Interviewer: The target is a bacterial DUF6678 family protein, with this sequence: MTPSDLPNAKSTPRNPFVSYNSDEREKLRRIISERGLIGLANDTKWDEFINAIRSRTDWRPSYRFKCIDGPISDWDVGWFYHLPFPFLSVEWFDIGYLQKLRVHRLPPQEKIIDHSEWLIPLLEQVGMDYHVGADLIRIFGYSPRSFEMFDQ

The starting minibinder is: MKLEIELKNGEKLPMDLQLIYTNDEDELLVDVNIDSDSDNPEIIQEIIPLIIEQAEQVLKSRGYTVISKPHVKPARIKDKFIFELVYEVEQ

Predicted structure:
């Protein structure tokens, strides 16, 4: 798979098998300390949320995220292989909650399905810190919460 | 959707195939789960073209035209191979 075949253009390689070494984790913890970040979600919360999404058999949101060392992903739909493990690196994680459906060819019409009706209860059940915007939900991995690229 | 694939050695593997929608209609996910406890990487290489063929038959039967080659990443969870196929499509 090449970057041109993905919905994103990543600036930093993400390899979950490499990110388990102590040097990479130590780098992330130094960035956390230098930026004064306070964790809002642990691995258990991220795993519970991701597994709930993975268990859906009808629809899954697209997502994008920001790493604490700066890179911001393009929107992606791969929930098994493209997620930014370890989630220690994730400053914020956006999900698109609106589904556009083409309803009628002539005249063309679009129907919007609002998946926030089940996504918000899920986020509450997991105990995530999040904010709902006009067409996305931002899940915060760290405080202070950033609202960059967030158009409410 | 329950399906089955047959390997060259005659072994038949159960396959569960699901179409998963996302935010836009021009991109679809096909999740494929195959029961197998094999560690043989040649089996994985044999499986990939078979699941692509089945997935594209299902997409065609639903009225989709596939525009791009799928992005395929295998993973193993316990006794299953999991394939997430990402397709760009038109209707």
């Amino acid at each position: 798979m090449t970057p041109s075949d993905l919905p994103n253009a990543k600036s930093t390689p993400r390899n979950p098998f490499v990110s388990y070494n102590s040097d990479e984790r130590e780098k992330l913890r130094r960035i956390i300390s230098e930026r004064g970040l306070i964790g809002l979600a642990n691995d258990t919360k991220w795993d519970e949320f991701i597994n709930a999404i993975r268990s859906r058999t009808d629809w899954r949101p697209s997502y994008r995220f920001k790493c604490i060392d700066g890179p911001i992903s393009d929107w992606d739909v791969g929930w098994f292989y493209h997620l930014p493990f370890p989630f220690l690196s994730v400053e914020w994680f956006d999900i698109g909650y609106l589904q556009k459906l083409r309803v009628h060819r002539l005249p063309p019409q679009e129907k919007i399905i609002d998946h926030s009706e089940w996504l918000i209860p899920l986020l509450e059940q997991v105990g995530m810190d999040y904010h709902v915007g006009a067409d996305l939900i931002r899940i915060f991995g760290y405080s202070p919460r950033s609202f960059e690229m967030f158009d409410q | 959707m329950k399906l089955e694939i047959e390997l060259k050695n005659g072994e038949k593997l159960p396959m569960d195939l699901q179409l998963i929608y996302t935010n836009d209609e021009d991109e679809l996910l096909v999740d494929v789960n195959i029961d197998s406890d094999s560690d043989n990487p040649e089996i994985i290489q044999e499986i990939i073209p078979l699941i692509i063929e089945q997935a594209e038959q299902v997409l065609k039967s639903r009225g989709y035209t596939v525009i791009s080659k799928p992005h395929v990443k295998p993973a193993r969870i316990k006794d299953k191979f999991i394939f997430e196929l990402v397709y760009e499509v038109e209707q």

Designer: All the structures and outcomes here are computed predictions, untested by experiment.

Interviewer: I'm worried that mutating the binder with E25P might wreck binding. Should I be?

Designer: No, it is predicted to enhance it, and this variant becomes the baseline. In a binder loop, E25 forms a salt bridge and a hydrogen bond with target R102. Proline gives those up but packs along target K100, L101 and R102, while binder D26 takes over the salt bridge. The ring may steady the loop while its neighbour supplies the charge.

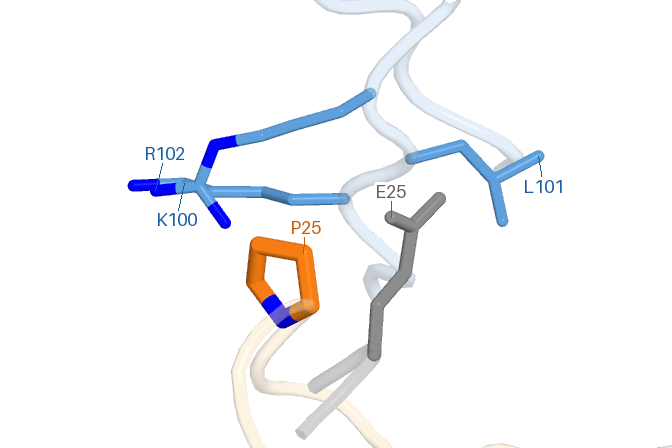
E25P beside target K100, L101 and R102, with the old side chain gray, the new one orange and target residues blue. Each close-up shows one of several predicted models, with close polar atoms joined by dashes; the description keeps to bonds found in a majority of the models.

Interviewer: Does P25E+E84Y improve predicted binding, or is it a liability?

Designer: It's a major liability, with no reliable pose predicted. On the binder's fifth strand, E84 pairs with target R60 and hydrogen-bonds to the backbone of W79, F80 and Y81. Tyrosine is bulkier and uncharged. Since P25E merely restores the starting residue, E84Y is the likely cause.

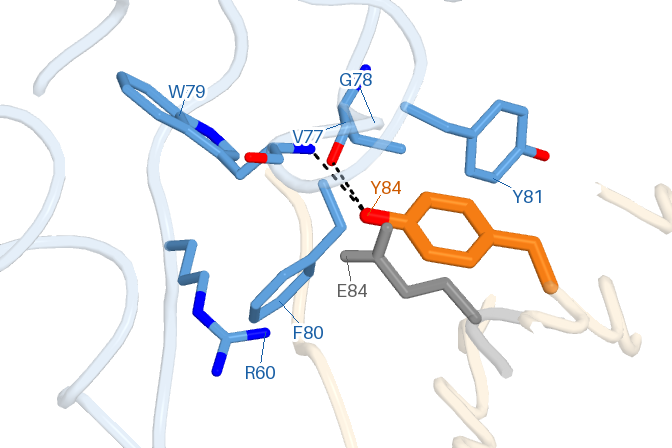
E84Y beside target R60, W79, F80 and Y81.

Interviewer: Hypothetically, would Y21V make binding worse or better?

Designer: Much worse, by prediction. On the binder's second strand, Y21 pairs backbone to backbone with target D58 and R60. Valine keeps those bonds and adds packing on W59, yet the pose shifts and binder A75 leaves target F80. The local contacts don't explain so large a drop.

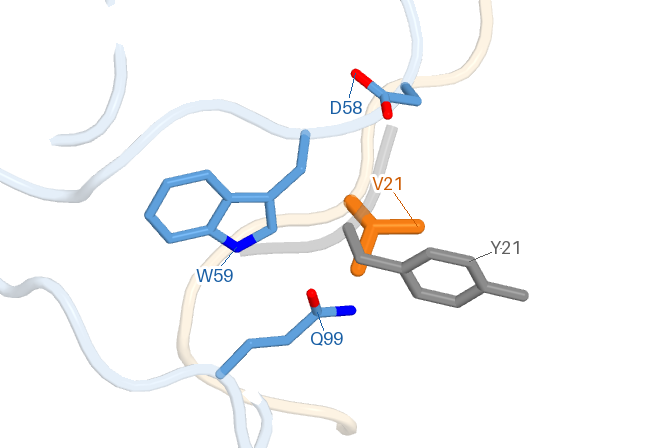
Y21V beside target D58, W59 and Q99.

Interviewer: Classify the effect of P74F on predicted binding: increased, decreased or unchanged?

Designer: Decreased. P74, on the binder's fourth strand, rests against target L6 and Y81, whereas phenylalanine meets P7. The binder shifts, and its E84 loses hydrogen bonds to the target's W79 and F80 backbone. The larger ring may push this edge out of place.

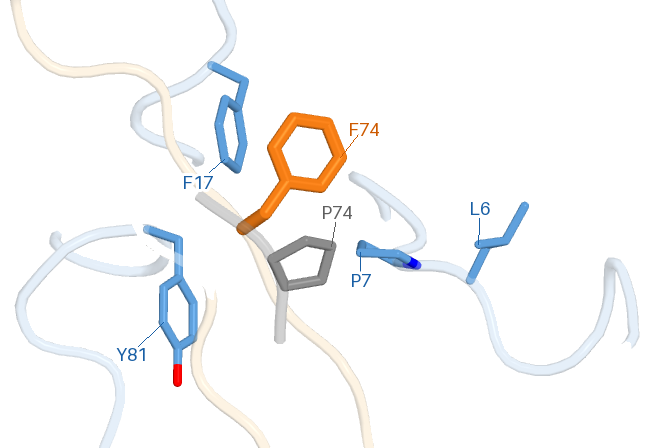
P74F beside target L6, P7 and Y81.

Interviewer: Should I worry that I20K+R76A might ruin binding?

Designer: No, binding is predicted to improve, and this becomes the baseline, keeping E25P. On the second strand, I20 packs against target W59 and R60. Lysine lies along T57, D58 and W59 and hydrogen-bonds to the R56 backbone, despite R60's like charge nearby. On the fourth strand, R76 only grazes the target, whereas alanine makes a backbone pairing with target R14. The binder's first helix also gains contacts, P41 with target F17 and I44 with P16. Either mutation, or both, could be responsible.

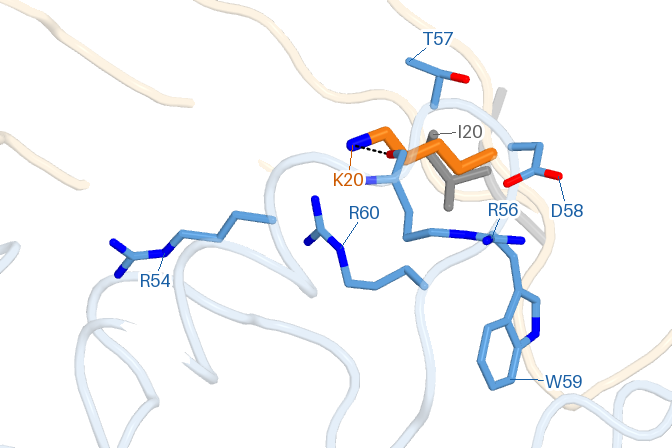
I20K beside target R56, T57, D58, W59 and R60.

Interviewer: Is K20I+F81I an improvement or a liability?

Designer: A predicted liability. Isoleucine returns to target W59 and R60 but cannot make lysine's side-chain hydrogen bond to R56, and binder P41 loses target F17. Binder position 81, on the fifth strand, has no lasting target contact with either residue. It might affect the fold, so I can't blame K20I alone.

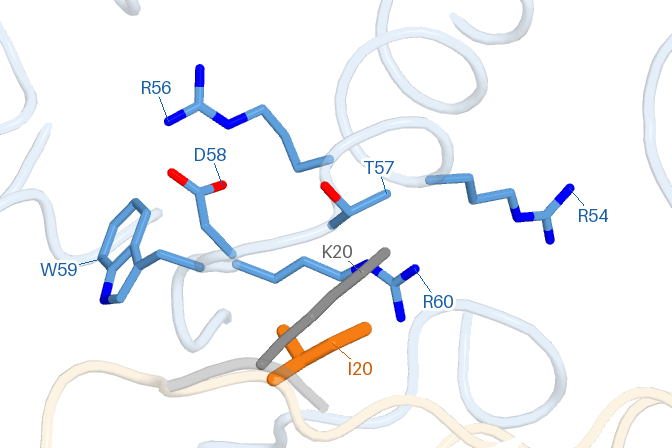
K20I beside target R56, W59 and R60.

Interviewer: Would N23F+I82E make this binder worse or better?

Designer: Far worse in the prediction, which finds no dependable pose. The binder's loop residue N23 hydrogen-bonds with target S62, G96, L98 and K100, and phenylalanine has no polar side-chain atoms to sustain that network. I82E puts a charge where the fifth strand packs on target F80. Either could be damaging.

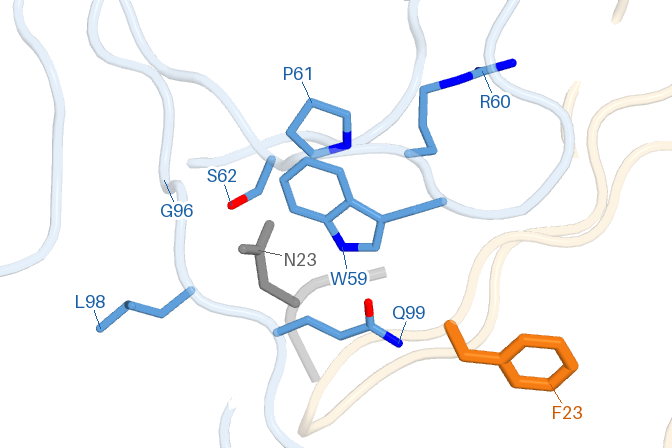
N23F, with the variant laid onto the earlier design's pose, beside target S62, G96 and L98.

Interviewer: How would you classify binding with P41K+I77D: increased, decreased or unchanged?

Designer: Decreased, as modelled. Binder P41 in the helix packs on target F17, and binder I77 in the fourth strand on target P13. Lysine only brushes P16, and aspartate hardly reaches P13. Charged side chains probably suit these nonpolar rings poorly, though their separate effects are unknown.

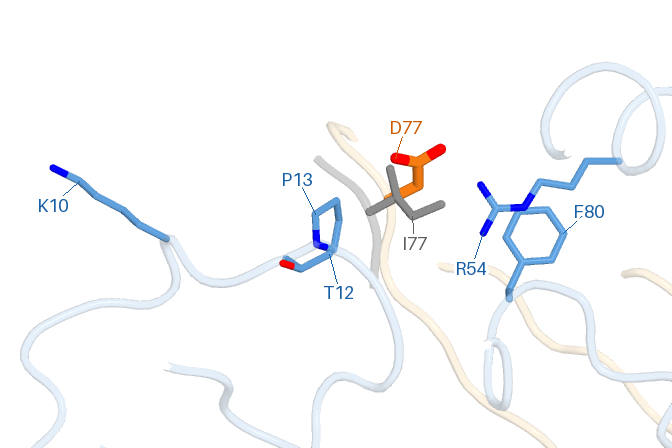
I77D beside target K10, T12 and P13.

Interviewer: I'm worried Y21P+P74G might wreck binding. Should I be?

Designer: Yes, binding is predicted to worsen. Proline at 21 packs on target W59 and Q99 and stays paired with R60, but loses the bond to D58, consistent with its lack of a backbone NH. Glycine at 74 gives up the contact P74 now makes with target F17. The pose shifts, and either mutation may contribute.

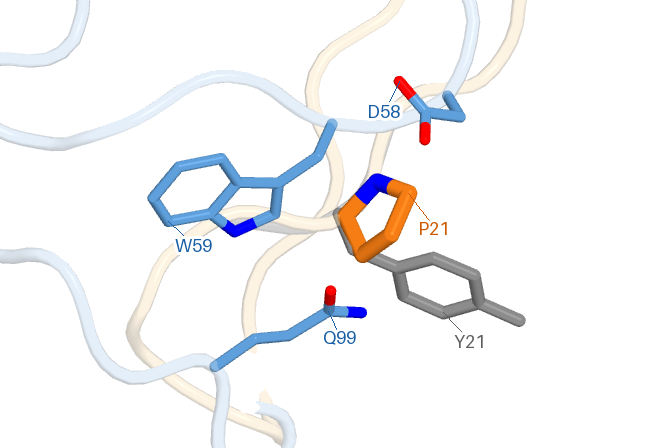
Y21P beside target D58, W59 and Q99.

Interviewer: Does P74G+A76R help binding, or is it a liability?

Designer: It's predicted to be a severe liability. Glycine again leaves target F17, and arginine at 76 loses the backbone pairing with target R14. The binder shifts, bringing its A75 and I77 against F17 but losing the P41 and I44 contacts with F17 and P16. Added flexibility and bulk may together unseat the fourth strand.

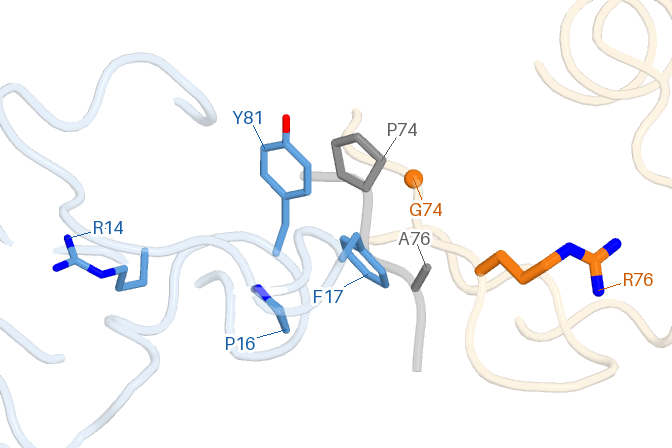
P74G+A76R beside target R14, P16, F17 and Y81.

Interviewer: Hypothetically, would K73Y+A75V bind worse or better?

Designer: Much worse, the prediction says. On the fourth strand, K73 forms a salt bridge with target D76 and a hydrogen bond with H82. Tyrosine loses both and packs on P7, Y81 and H82. Valine keeps alanine's contacts with target F80 and Y81, but the binder loses contacts with R14, P16 and F17. This variant alone can't divide the blame.

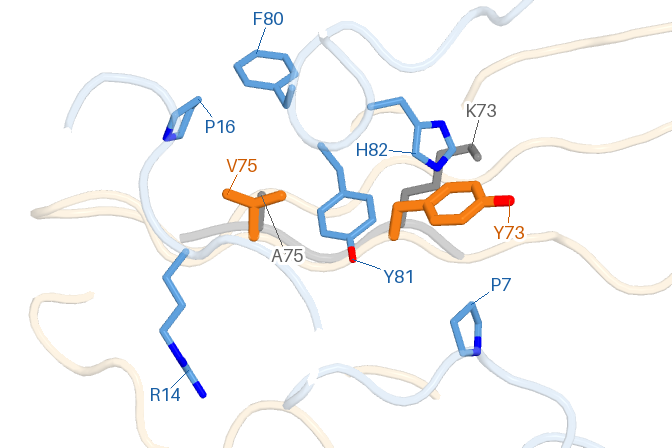
K73Y+A75V, with the old binder laid onto the new pose, beside target P7, F80, Y81 and H82.

Interviewer: Classify T22D+E84K. Is binding increased, decreased or unchanged?

Designer: Sharply decreased in the prediction, with no credible pose. The binder's loop residue T22 hydrogen-bonds through its backbone to target W59 and packs on V77, where aspartate would bring a charge. E84K turns an attraction to target R60 into a likely repulsion. That fits the earlier result with tyrosine at 84, though T22D may contribute.

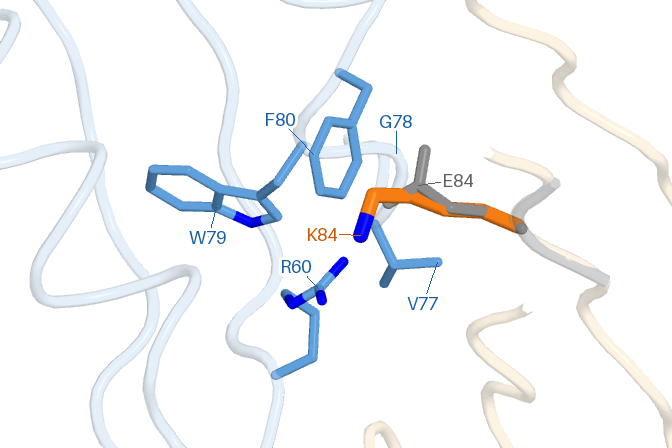
E84K, with the variant laid onto the earlier design's pose, beside target R60, G78, W79 and F80.

Interviewer: Should I fear for binding with Q45M+P74N?

Designer: Yes, it is predicted to be far worse, and no convincing pose emerges. Binder Q45 in the helix and P74 both pack on target F17. Methionine could plausibly do that too, while asparagine replaces a rigid nonpolar ring with a polar group. I suspect P74N, but the pair isn't separated.

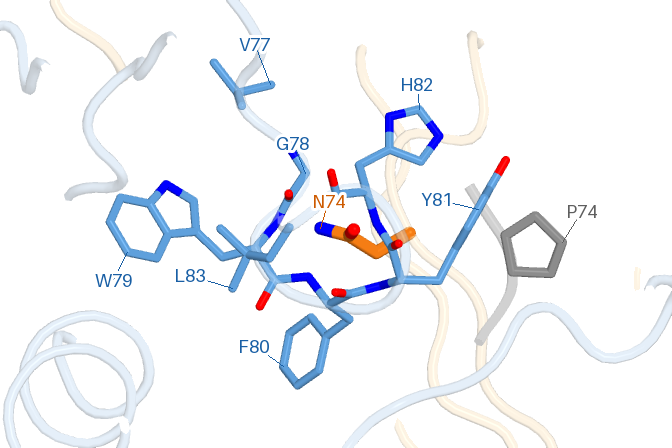
P74N, with the variant laid onto the earlier design's pose, beside target F80, Y81 and H82.

Interviewer: Is A75V alone an improvement or a liability?

Designer: A liability, as computed. Valine keeps target F80 and Y81 and adds F17, but binder P41 and I44 lose F17 and P16, and A76 loses its pairing with target R14. The extra bulk seems to displace that target loop. The drop is smaller than with K73Y+A75V, suggesting that K73Y does harm of its own.

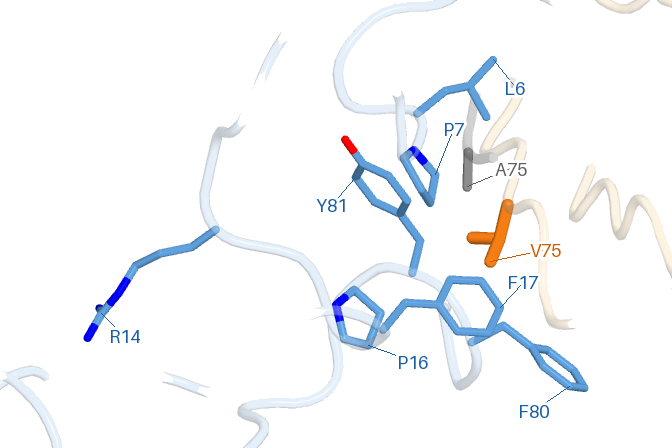
A75V beside target R14, P16, F17, F80 and Y81.

Interviewer: Would K20I+A75V make binding worse or better?

Designer: Worse, by prediction. Isoleucine again gives up the hydrogen bond to target R56. Valine stays on F80 and Y81, while binder P41 loses target F17. Since A75V is unfavorable alone, this says little about K20I itself.

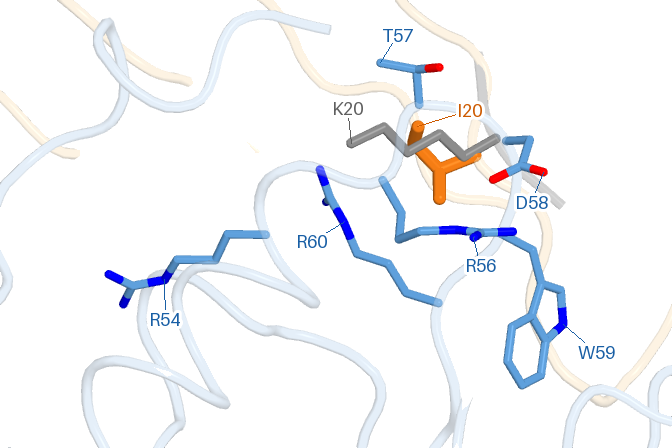
K20I beside target R56, T57, D58, W59 and R60.

Interviewer: Which design is best overall?

Designer: The one carrying I20K+E25P+R76A, which has a confident modelled interface and is predicted to bind better than the start: MKLEIELKNGEKLPMDLQLKYTNDPDELLVDVNIDSDSDNPEIIQEIIPLIIEQAEQVLKSRGYTVISKPHVKPAAIKDKFIFELVYEVEQ

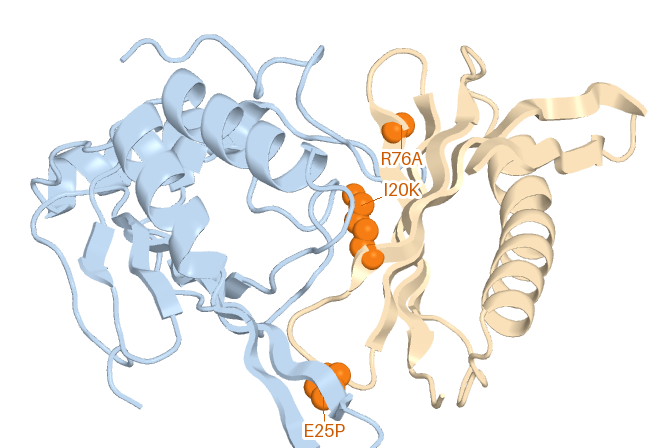
The whole final complex, with the target pale blue, the binder pale orange and side chains that differ from the start as orange spheres.

Interviewer: What does this target want from a binder?

Designer: The predictions favor backbone pairing with target D58 and R60, with tyrosine kept at binder position 21, and a small polar N23 reaching target S62, G96 and L98. They favor proline at 25 against target K100 to R102, and complementary charges: binder D26 for target R102, D31 and E84 for R60, and K73 for D76. Lysine at 20 and alanine at 76 are favored as a pair.

Around the target's P13 to F17 loop and its F80 and Y81 rings, they favor snug nonpolar packing from binder P41, I44, P74, A75, I77 and I82, though several of these change only in pairs or not at all. They argue against added bulk at 74 or 75, charges on those nonpolar contacts, and replacing E84. A new local contact is a poor trade if it displaces the rest of the interface.